The target is a BolA family protein: MNLAAAIHQRLAALAPESIELLDESGQHVGHAGAASGGSHFSLVIVSAQFAGLGTLARHRKVYELLGPLMQHDIHALAIRALTPDEL

The starting nanobody, numbered sequentially like the target: QVQLVESGGGMVQPGGSLRLSCAASGFRFRIQGMHWVRRAPGKGPEWVSTIRFYRNRKSYADSVEGRFTISRDNAKNTLYLQMNSLKPEDTALYYCAKEVYRANGPTLEYWGQGTQVTVSS

Modelled complex:
Amino acid sequence: MNLAAAIHQRLAALAPESIELLDESGQHVGHAGAASGGSHFSLVIVSAQFAGLGTLARHRKVYELLGPLMQHDIHALAIRALTPDEL
Amino acid sequence: QVQLVESGGGMVQPGGSLRLSCAASGFRFRIQGMHWVRRAPGKGPEWVSTIRFYRNRKSYADSVEGRFTISRDNAKNTLYLQMNSLKPEDTALYYCAKEVYRANGPTLEYWGQGTQVTVSS
């Protein structure tokens, strides 16, 4: 299972109405982060389960679900966590 | 229920242009990534283009890059494909498609009936 598929699998617990996951690893060419060889992702995730949570709490929930992927596989993750009504 | 209805196909000479439309209903269109997929005679489906819902980022298959432009109108729940510099190899049945998010990632599970594009001299 590739890393993107693993990310989708772990985020399924949020029952997202939509997700956009973009692999941005090559877009940091010539930057120190690109030299590390890690994976860089942008995530937009829309879930009603974020209702009532501030931005920090939403990001923590995403990090908790990704668990070891954040520690071992994902070098950088930009998160936009939204409810359907916030779009 | 999800409905996708494509239109705007037709017969055109090489080098010509067509604009395809896809009328969408039954879901929150403005928060969904939308896709164009085509099926040439005797071939399986070929992804053509995607427009994402967040900031309308666009991507294209190499075979159409620079010639096709995907766009959307969220107020009208309509997806578009502007097709310029058409070639005989663009001849296909064109579908718009909606993602469904499964545990193993997004899949394209809802498709319209398609609109035929024929490019011949």

All structures and effects on binding described here are computed, not measured.

## Mutant 1

What does Arg28Ser, in the binder's CDR1, do to the starting design?

Result: Predicted affinity is lower, so the starting design remains the parent, the design that receives the next change. Arg28 forms a salt bridge with target Glu17 and lies against target Pro84. A short, uncharged serine probably does neither, although the mutant cannot be placed reliably.

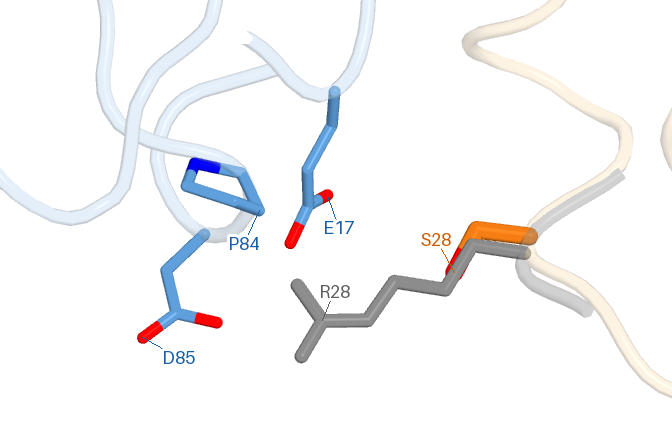
Arg28Ser, with the old side chain in gray, the new one in orange, and target Glu17, Pro84 and Asp85 in blue. In every panel, a dashed line is a polar contact in that particular model; a bond that most other predictions lack is treated as absent in the text.

## Mutant 2

How does Phe53His, in CDR2, compare with the parent?

Result: It scores far below the parent and is dropped. Phe53 covers target strand residues Ser18, Glu20, Val44 and Val46, along with Leu87, and its backbone hydrogen-bonds to Glu20. The mutant's binding mode is uncertain, but a smaller, polar ring likely suits this partly hydrophobic patch poorly.

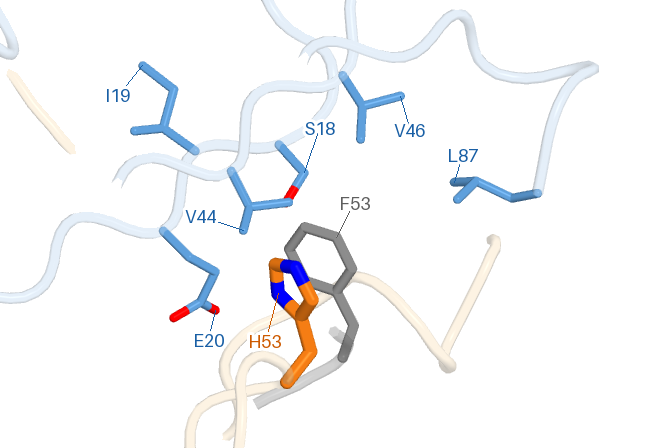
Phe53His beside target Ser18, Glu20, Val44, Val46 and Leu87.

## Mutant 3

What happens with Phe53Met at the same position?

Result: It is predicted to impair binding, and Phe53 stays. No dependable model of the complex emerges. Methionine is hydrophobic but flexible, so the patch around target Val44 and Val46 may prefer a broad, rigid ring.

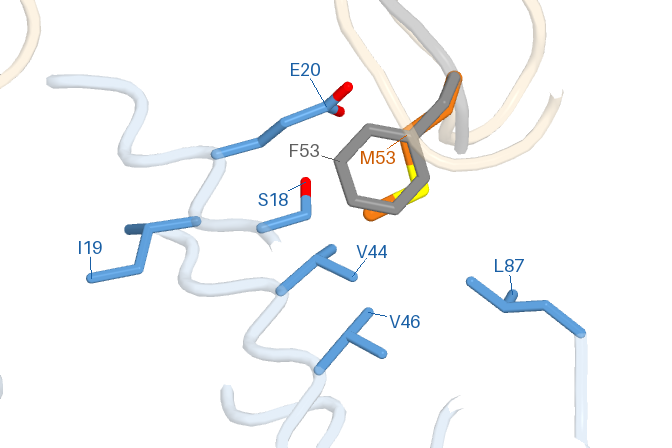
Phe53Met beside target Ser18, Glu20, Val44, Val46 and Leu87.

## Mutant 4

What is the effect of Gly33Ser, in CDR1?

Result: This is a predicted gain, and the mutant becomes the parent. Gly33 has no consistent contact with the target, whereas serine just reaches target Glu20. Binder Arg28 stops packing against target Glu17 but keeps the salt bridge. These small shifts explain little; serine may steady the backbone.

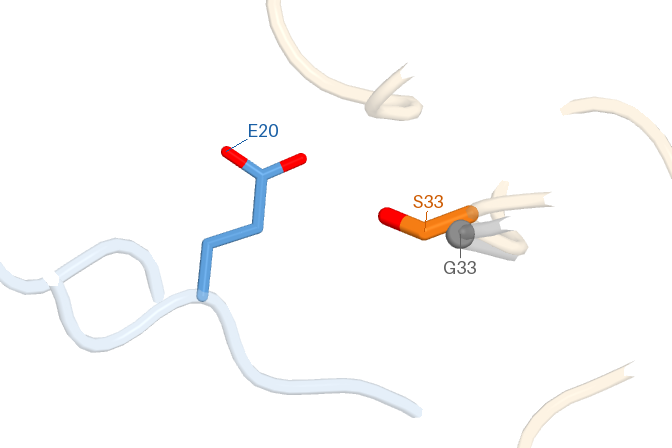
Gly33Ser with target Glu20.

## Mutant 5

How does Arg52Gly, in CDR2, fare?

Result: It is predicted to be neutral and is not adopted. Arg52 rests against target Glu20, which glycine only grazes, while binder Phe53 picks up target Ile19. Either the long side chain contributes little or the new contact offsets its loss.

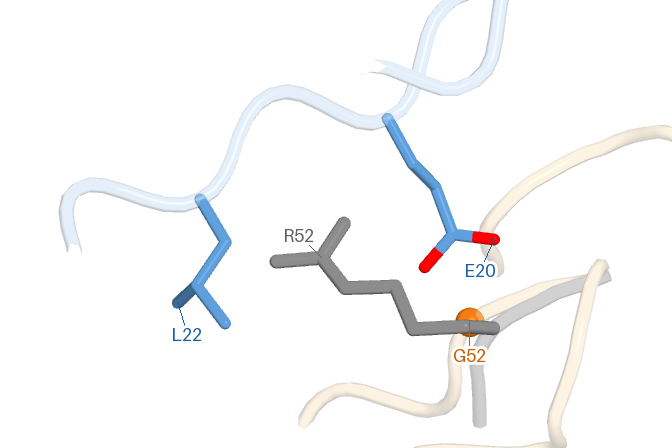
Arg52Gly near target Glu20 and Leu22.

## Mutant 6

What follows from Arg28Ile, Tyr54Arg and Asn104Asp, one change in each CDR?

Result: The predicted loss is large, and the parent stands. In the parent, Arg28 pairs with target Glu17 and Asn104 hydrogen-bonds to target Gln9. Tyr54 lies on target Val44, Arg80 and Leu82 and hydrogen-bonds to Arg80, which an arginine here might repel. With an unreliable model and three changes, none can be singled out.

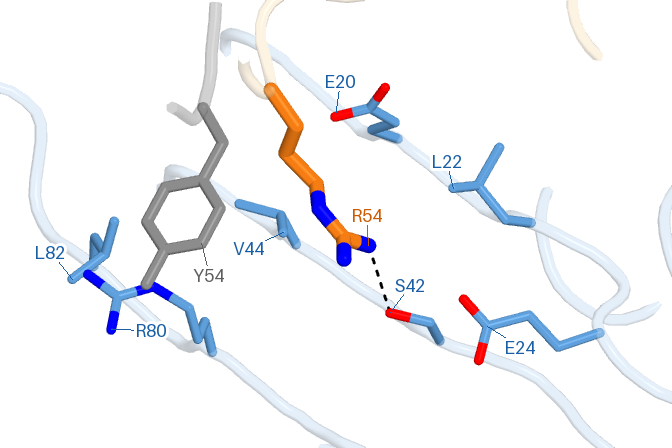
Tyr54Arg among target Glu20, Val44, Arg80 and Leu82.

## Mutant 7

How do Ser33Leu, Phe53Leu and Tyr54Arg perform together?

Result: Predicted affinity is far lower, and none is kept. The changes remove both aromatic rings from the area around target Val44 and add bulk where Ser33 skims target Glu20. Lost packing and crowding are both plausible, but the mutant's placement is too uncertain to tell.

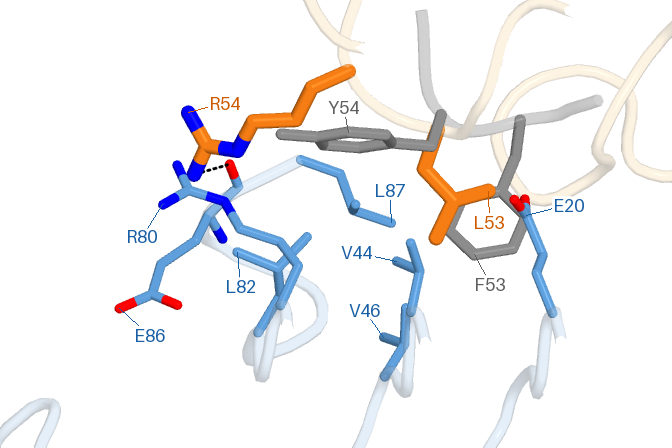
Phe53Leu and Tyr54Arg with target Val44, Val46, Arg80 and Leu87.

## Mutant 8

What does pairing Arg52Trp in CDR2 with Ala103Pro in CDR3 do?

Result: The pair scores below the parent and is set aside. Trp52 keeps the contact with target Glu20 and adds Leu22. Pro103 retains alanine's backbone hydrogen bond to target helix residue Gln9, and binder Tyr101 gains target Ala12. The contacts do not account for the decline, so touching more of the target need not help.

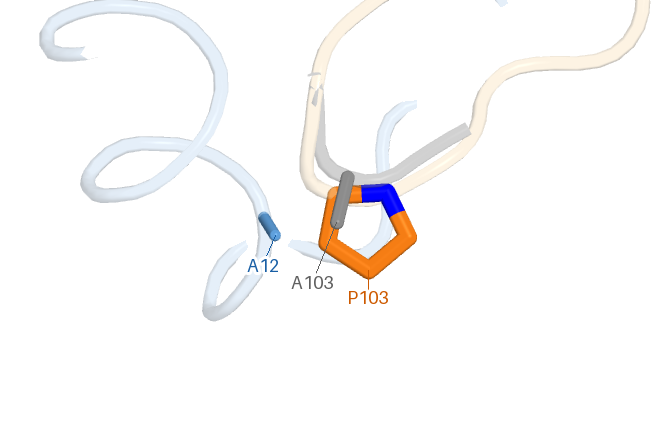
Ala103Pro with target Ala12.

## Mutant 9

How does Arg28Gly affect the parent?

Result: It is predicted to be deleterious, so Arg28 stays. The salt bridge to target Glu17 disappears, and glycine makes no lasting contact. Together with Arg28Ser, this suggests that a long, positively charged side chain matters here.

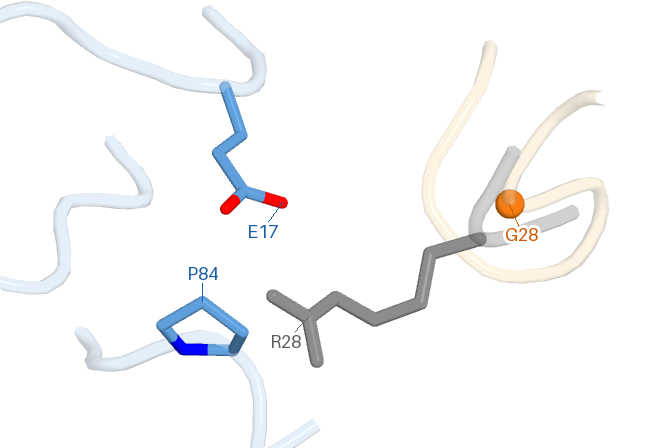
Arg28Gly near target Glu17 and Pro84.

## Mutant 10

What is the outcome of combining Arg28Lys, Arg52Ser and Tyr54Leu?

Result: The mutant scores far below the parent and is discarded. Its modelled arrangement is unreliable. Lysine keeps the charge that pairs with target Glu17, but serine offers target Glu20 less surface than Arg52, and leucine lacks the ring and hydroxyl that Tyr54 presents near target Arg80. Losing that ring is a plausible cause, though it is not tested alone.

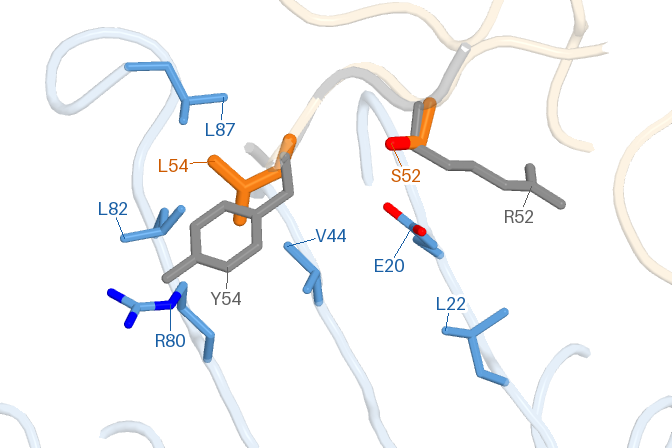
Tyr54Leu and Arg52Ser with target Glu20, Val44, Arg80 and Leu82.

## Mutant 11

How do Arg52Gly and Asn56Gly in CDR2 fare alongside Tyr101Gln in CDR3?

Result: Together they are predicted to improve binding, and all three enter the parent. Tyr101 hydrogen-bonds to target His8 and sits against His8, Pro16 and Ile19, whereas Gln101 lies along target strand residues Ser18 and Ile19. Gly52 only brushes target Glu20, and position 56 makes no steady contact before or after. Binder Ile31, Phe53 and Tyr54 gain target Pro84, Ile19 and Leu87, respectively. The smaller side chains may let the loops settle closer, although Arg52Gly alone is predicted to be neutral.

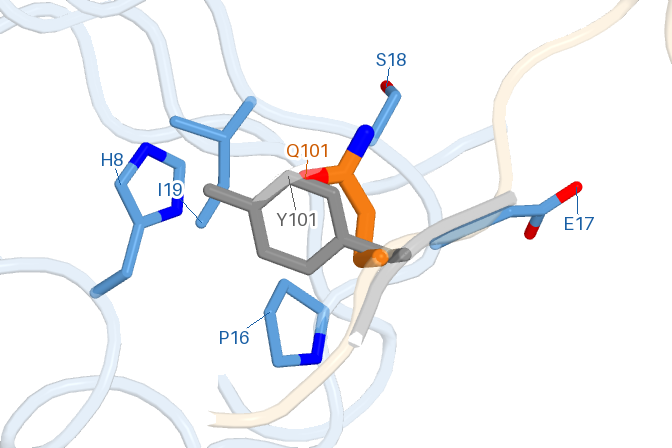
Tyr101Gln beside target His8, Pro16, Ser18 and Ile19.

## Mutant 12

What happens when Gln32Leu in CDR1 accompanies Tyr54Trp in CDR2?

Result: Predicted affinity is higher, and both changes are carried forward. Leu32 gives up glutamine's hydrogen bond to the backbone of target Glu17 and lightly touches Glu17 and Ser18. Trp54 loses tyrosine's hydrogen bond to target Arg80 but keeps the backbone bond to Glu20 and the packing against Val44, Arg80, Leu82 and Leu87.

Elsewhere, binder Arg28 switches its salt bridge from target Glu17 to Asp85, and binder Gln101 gains target Pro16. Binder Ile31 leaves target Pro84, and binder Ala103 loses its backbone bond to target Gln9. Fuller coverage by the larger ring may outweigh the lost bonds, but the credit belongs to the pair.

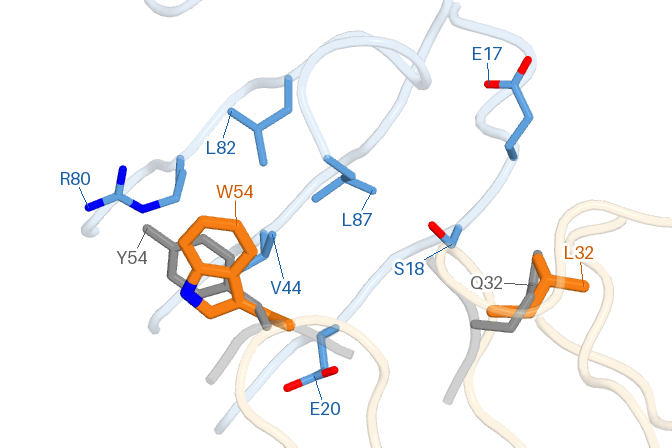
Tyr54Trp and Gln32Leu with target Glu17, Ser18, Val44, Arg80 and Leu82.

## Mutant 13

How does a mutant with Arg28Lys, Leu32Val and Phe53Met compare?

Result: It shows a large predicted loss, leaving the parent in place. Lys28 still pairs with target Asp85, and Val32 keeps only a faint touch on target Ser18. Met53 lacks phenylalanine's contacts with target Ile19 and Leu87 and its backbone bond to Glu20, while binder Gln101 loses target Pro16. Phe53Met likely contributes, since it also scores below its parent when tried alone.

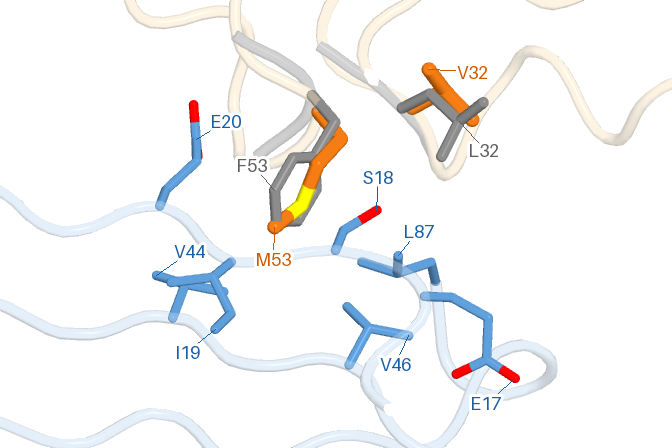
Phe53Met and Leu32Val with target Ser18, Ile19, Glu20, Val44 and Leu87.

## Mutant 14

What do Leu32His in CDR1 and Glu99Ile and Ala103Tyr in CDR3 do together?

Result: They are predicted to impair binding severely and are not kept. His32 presses on target Glu17 and Tyr103 on target His8 and Gln9, where the parent makes only light contact. Ile99 loses glutamate's slight touch on target Ile19. Binder Arg28 returns from target Asp85 to Glu17, and binder Gln101 loses target Pro16 and Ser18. Bulk against the helix may displace CDR3, but the three effects cannot be separated.

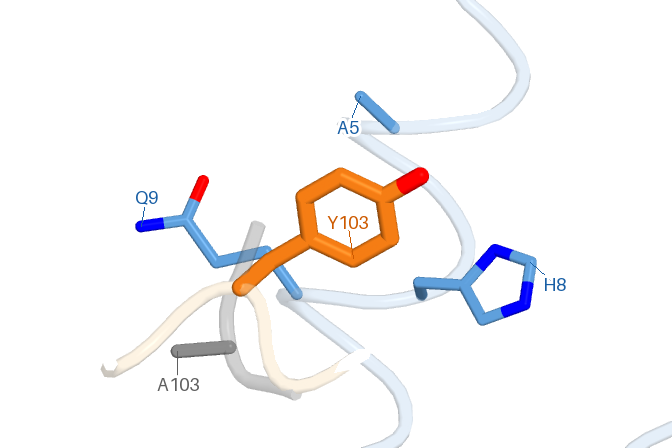
Ala103Tyr near target Ala5, His8 and Gln9, with the old binder overlaid on the new pose.

## Mutant 15

What does Arg28Lys do by itself?

Result: It scores about level with the parent, which keeps Arg28. Both side chains form a salt bridge with target Asp85, suggesting that either long, positive residue serves. The predicted losses in mutants 10 and 13 therefore probably come from their other changes.

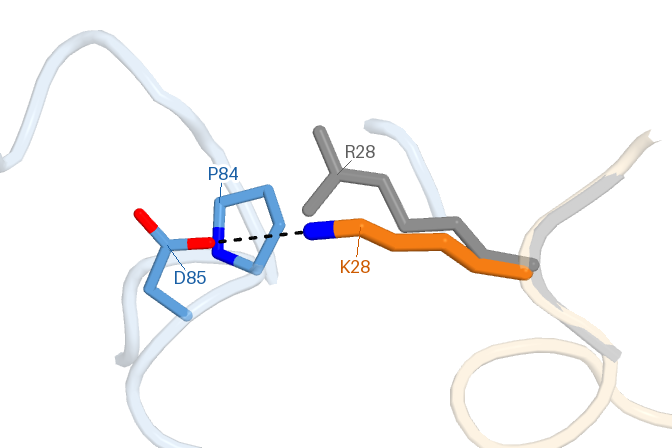
Arg28Lys beside target Pro84 and Asp85.

## Mutant 16

What is the effect of Gln101Tyr, which restores the starting residue in CDR3?

Result: Predicted affinity is far lower, and Gln101 stays. Tyrosine keeps the contacts with target Pro16 and Ile19 but trades Ser18 on the strand for His8 on the helix. The slimmer glutamine seems to fit better along the strand, which supports a role for it in the predicted gain of mutant 11.

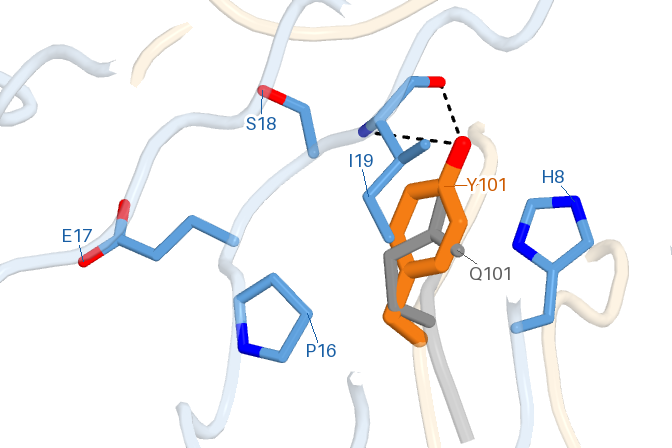
Gln101Tyr beside target His8, Pro16, Ser18 and Ile19.

## The final design

Mutant 12 is the best design overall and scores far above the start. It carries Gln32Leu, Gly33Ser, Arg52Gly, Tyr54Trp, Asn56Gly and Tyr101Gln.

Its sequence is: QVQLVESGGGMVQPGGSLRLSCAASGFRFRILSMHWVRRAPGKGPEWVSTIGFWRGRKSYADSVEGRFTISRDNAKNTLYLQMNSLKPEDTALYYCAKEVQRANGPTLEYWGQGTQVTVSS

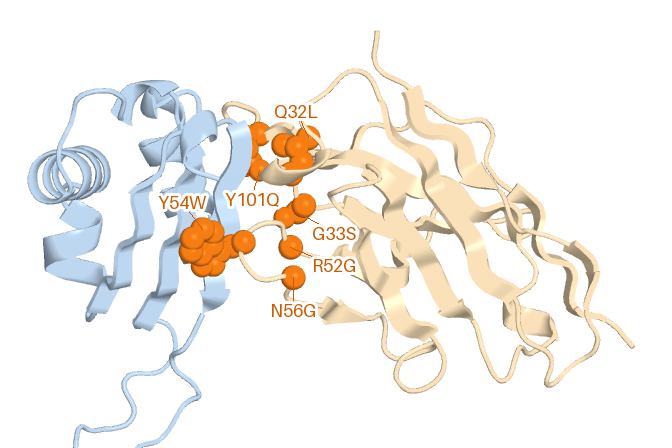
The final complex, with the target in pale blue, the binder in pale orange, and side chains that differ from the start as orange spheres.

The predictions favor two large aromatic residues in CDR2: Phe53 over target Val44 and Val46, and Trp54 against target Val44, Arg80 and Leu82. Both reach target Leu87 and hydrogen-bond through their backbones to target Glu20. Binder Ile31, never varied, adds packing and a backbone bond to target Ser18.

Around this core, the predictions favor arginine or lysine at binder position 28 to meet target Asp85 or Glu17, serine over glycine at binder position 33, and glutamine at binder position 101 along target Pro16, Ser18 and Ile19. Binder position 52 can do without a side chain.

They disfavor histidine or methionine at binder position 53, short neutral residues at 28, and tyrosine at 101. Arginine or leucine at 54 and proline or tyrosine at 103 also look best avoided, though these appear only in combination with other changes.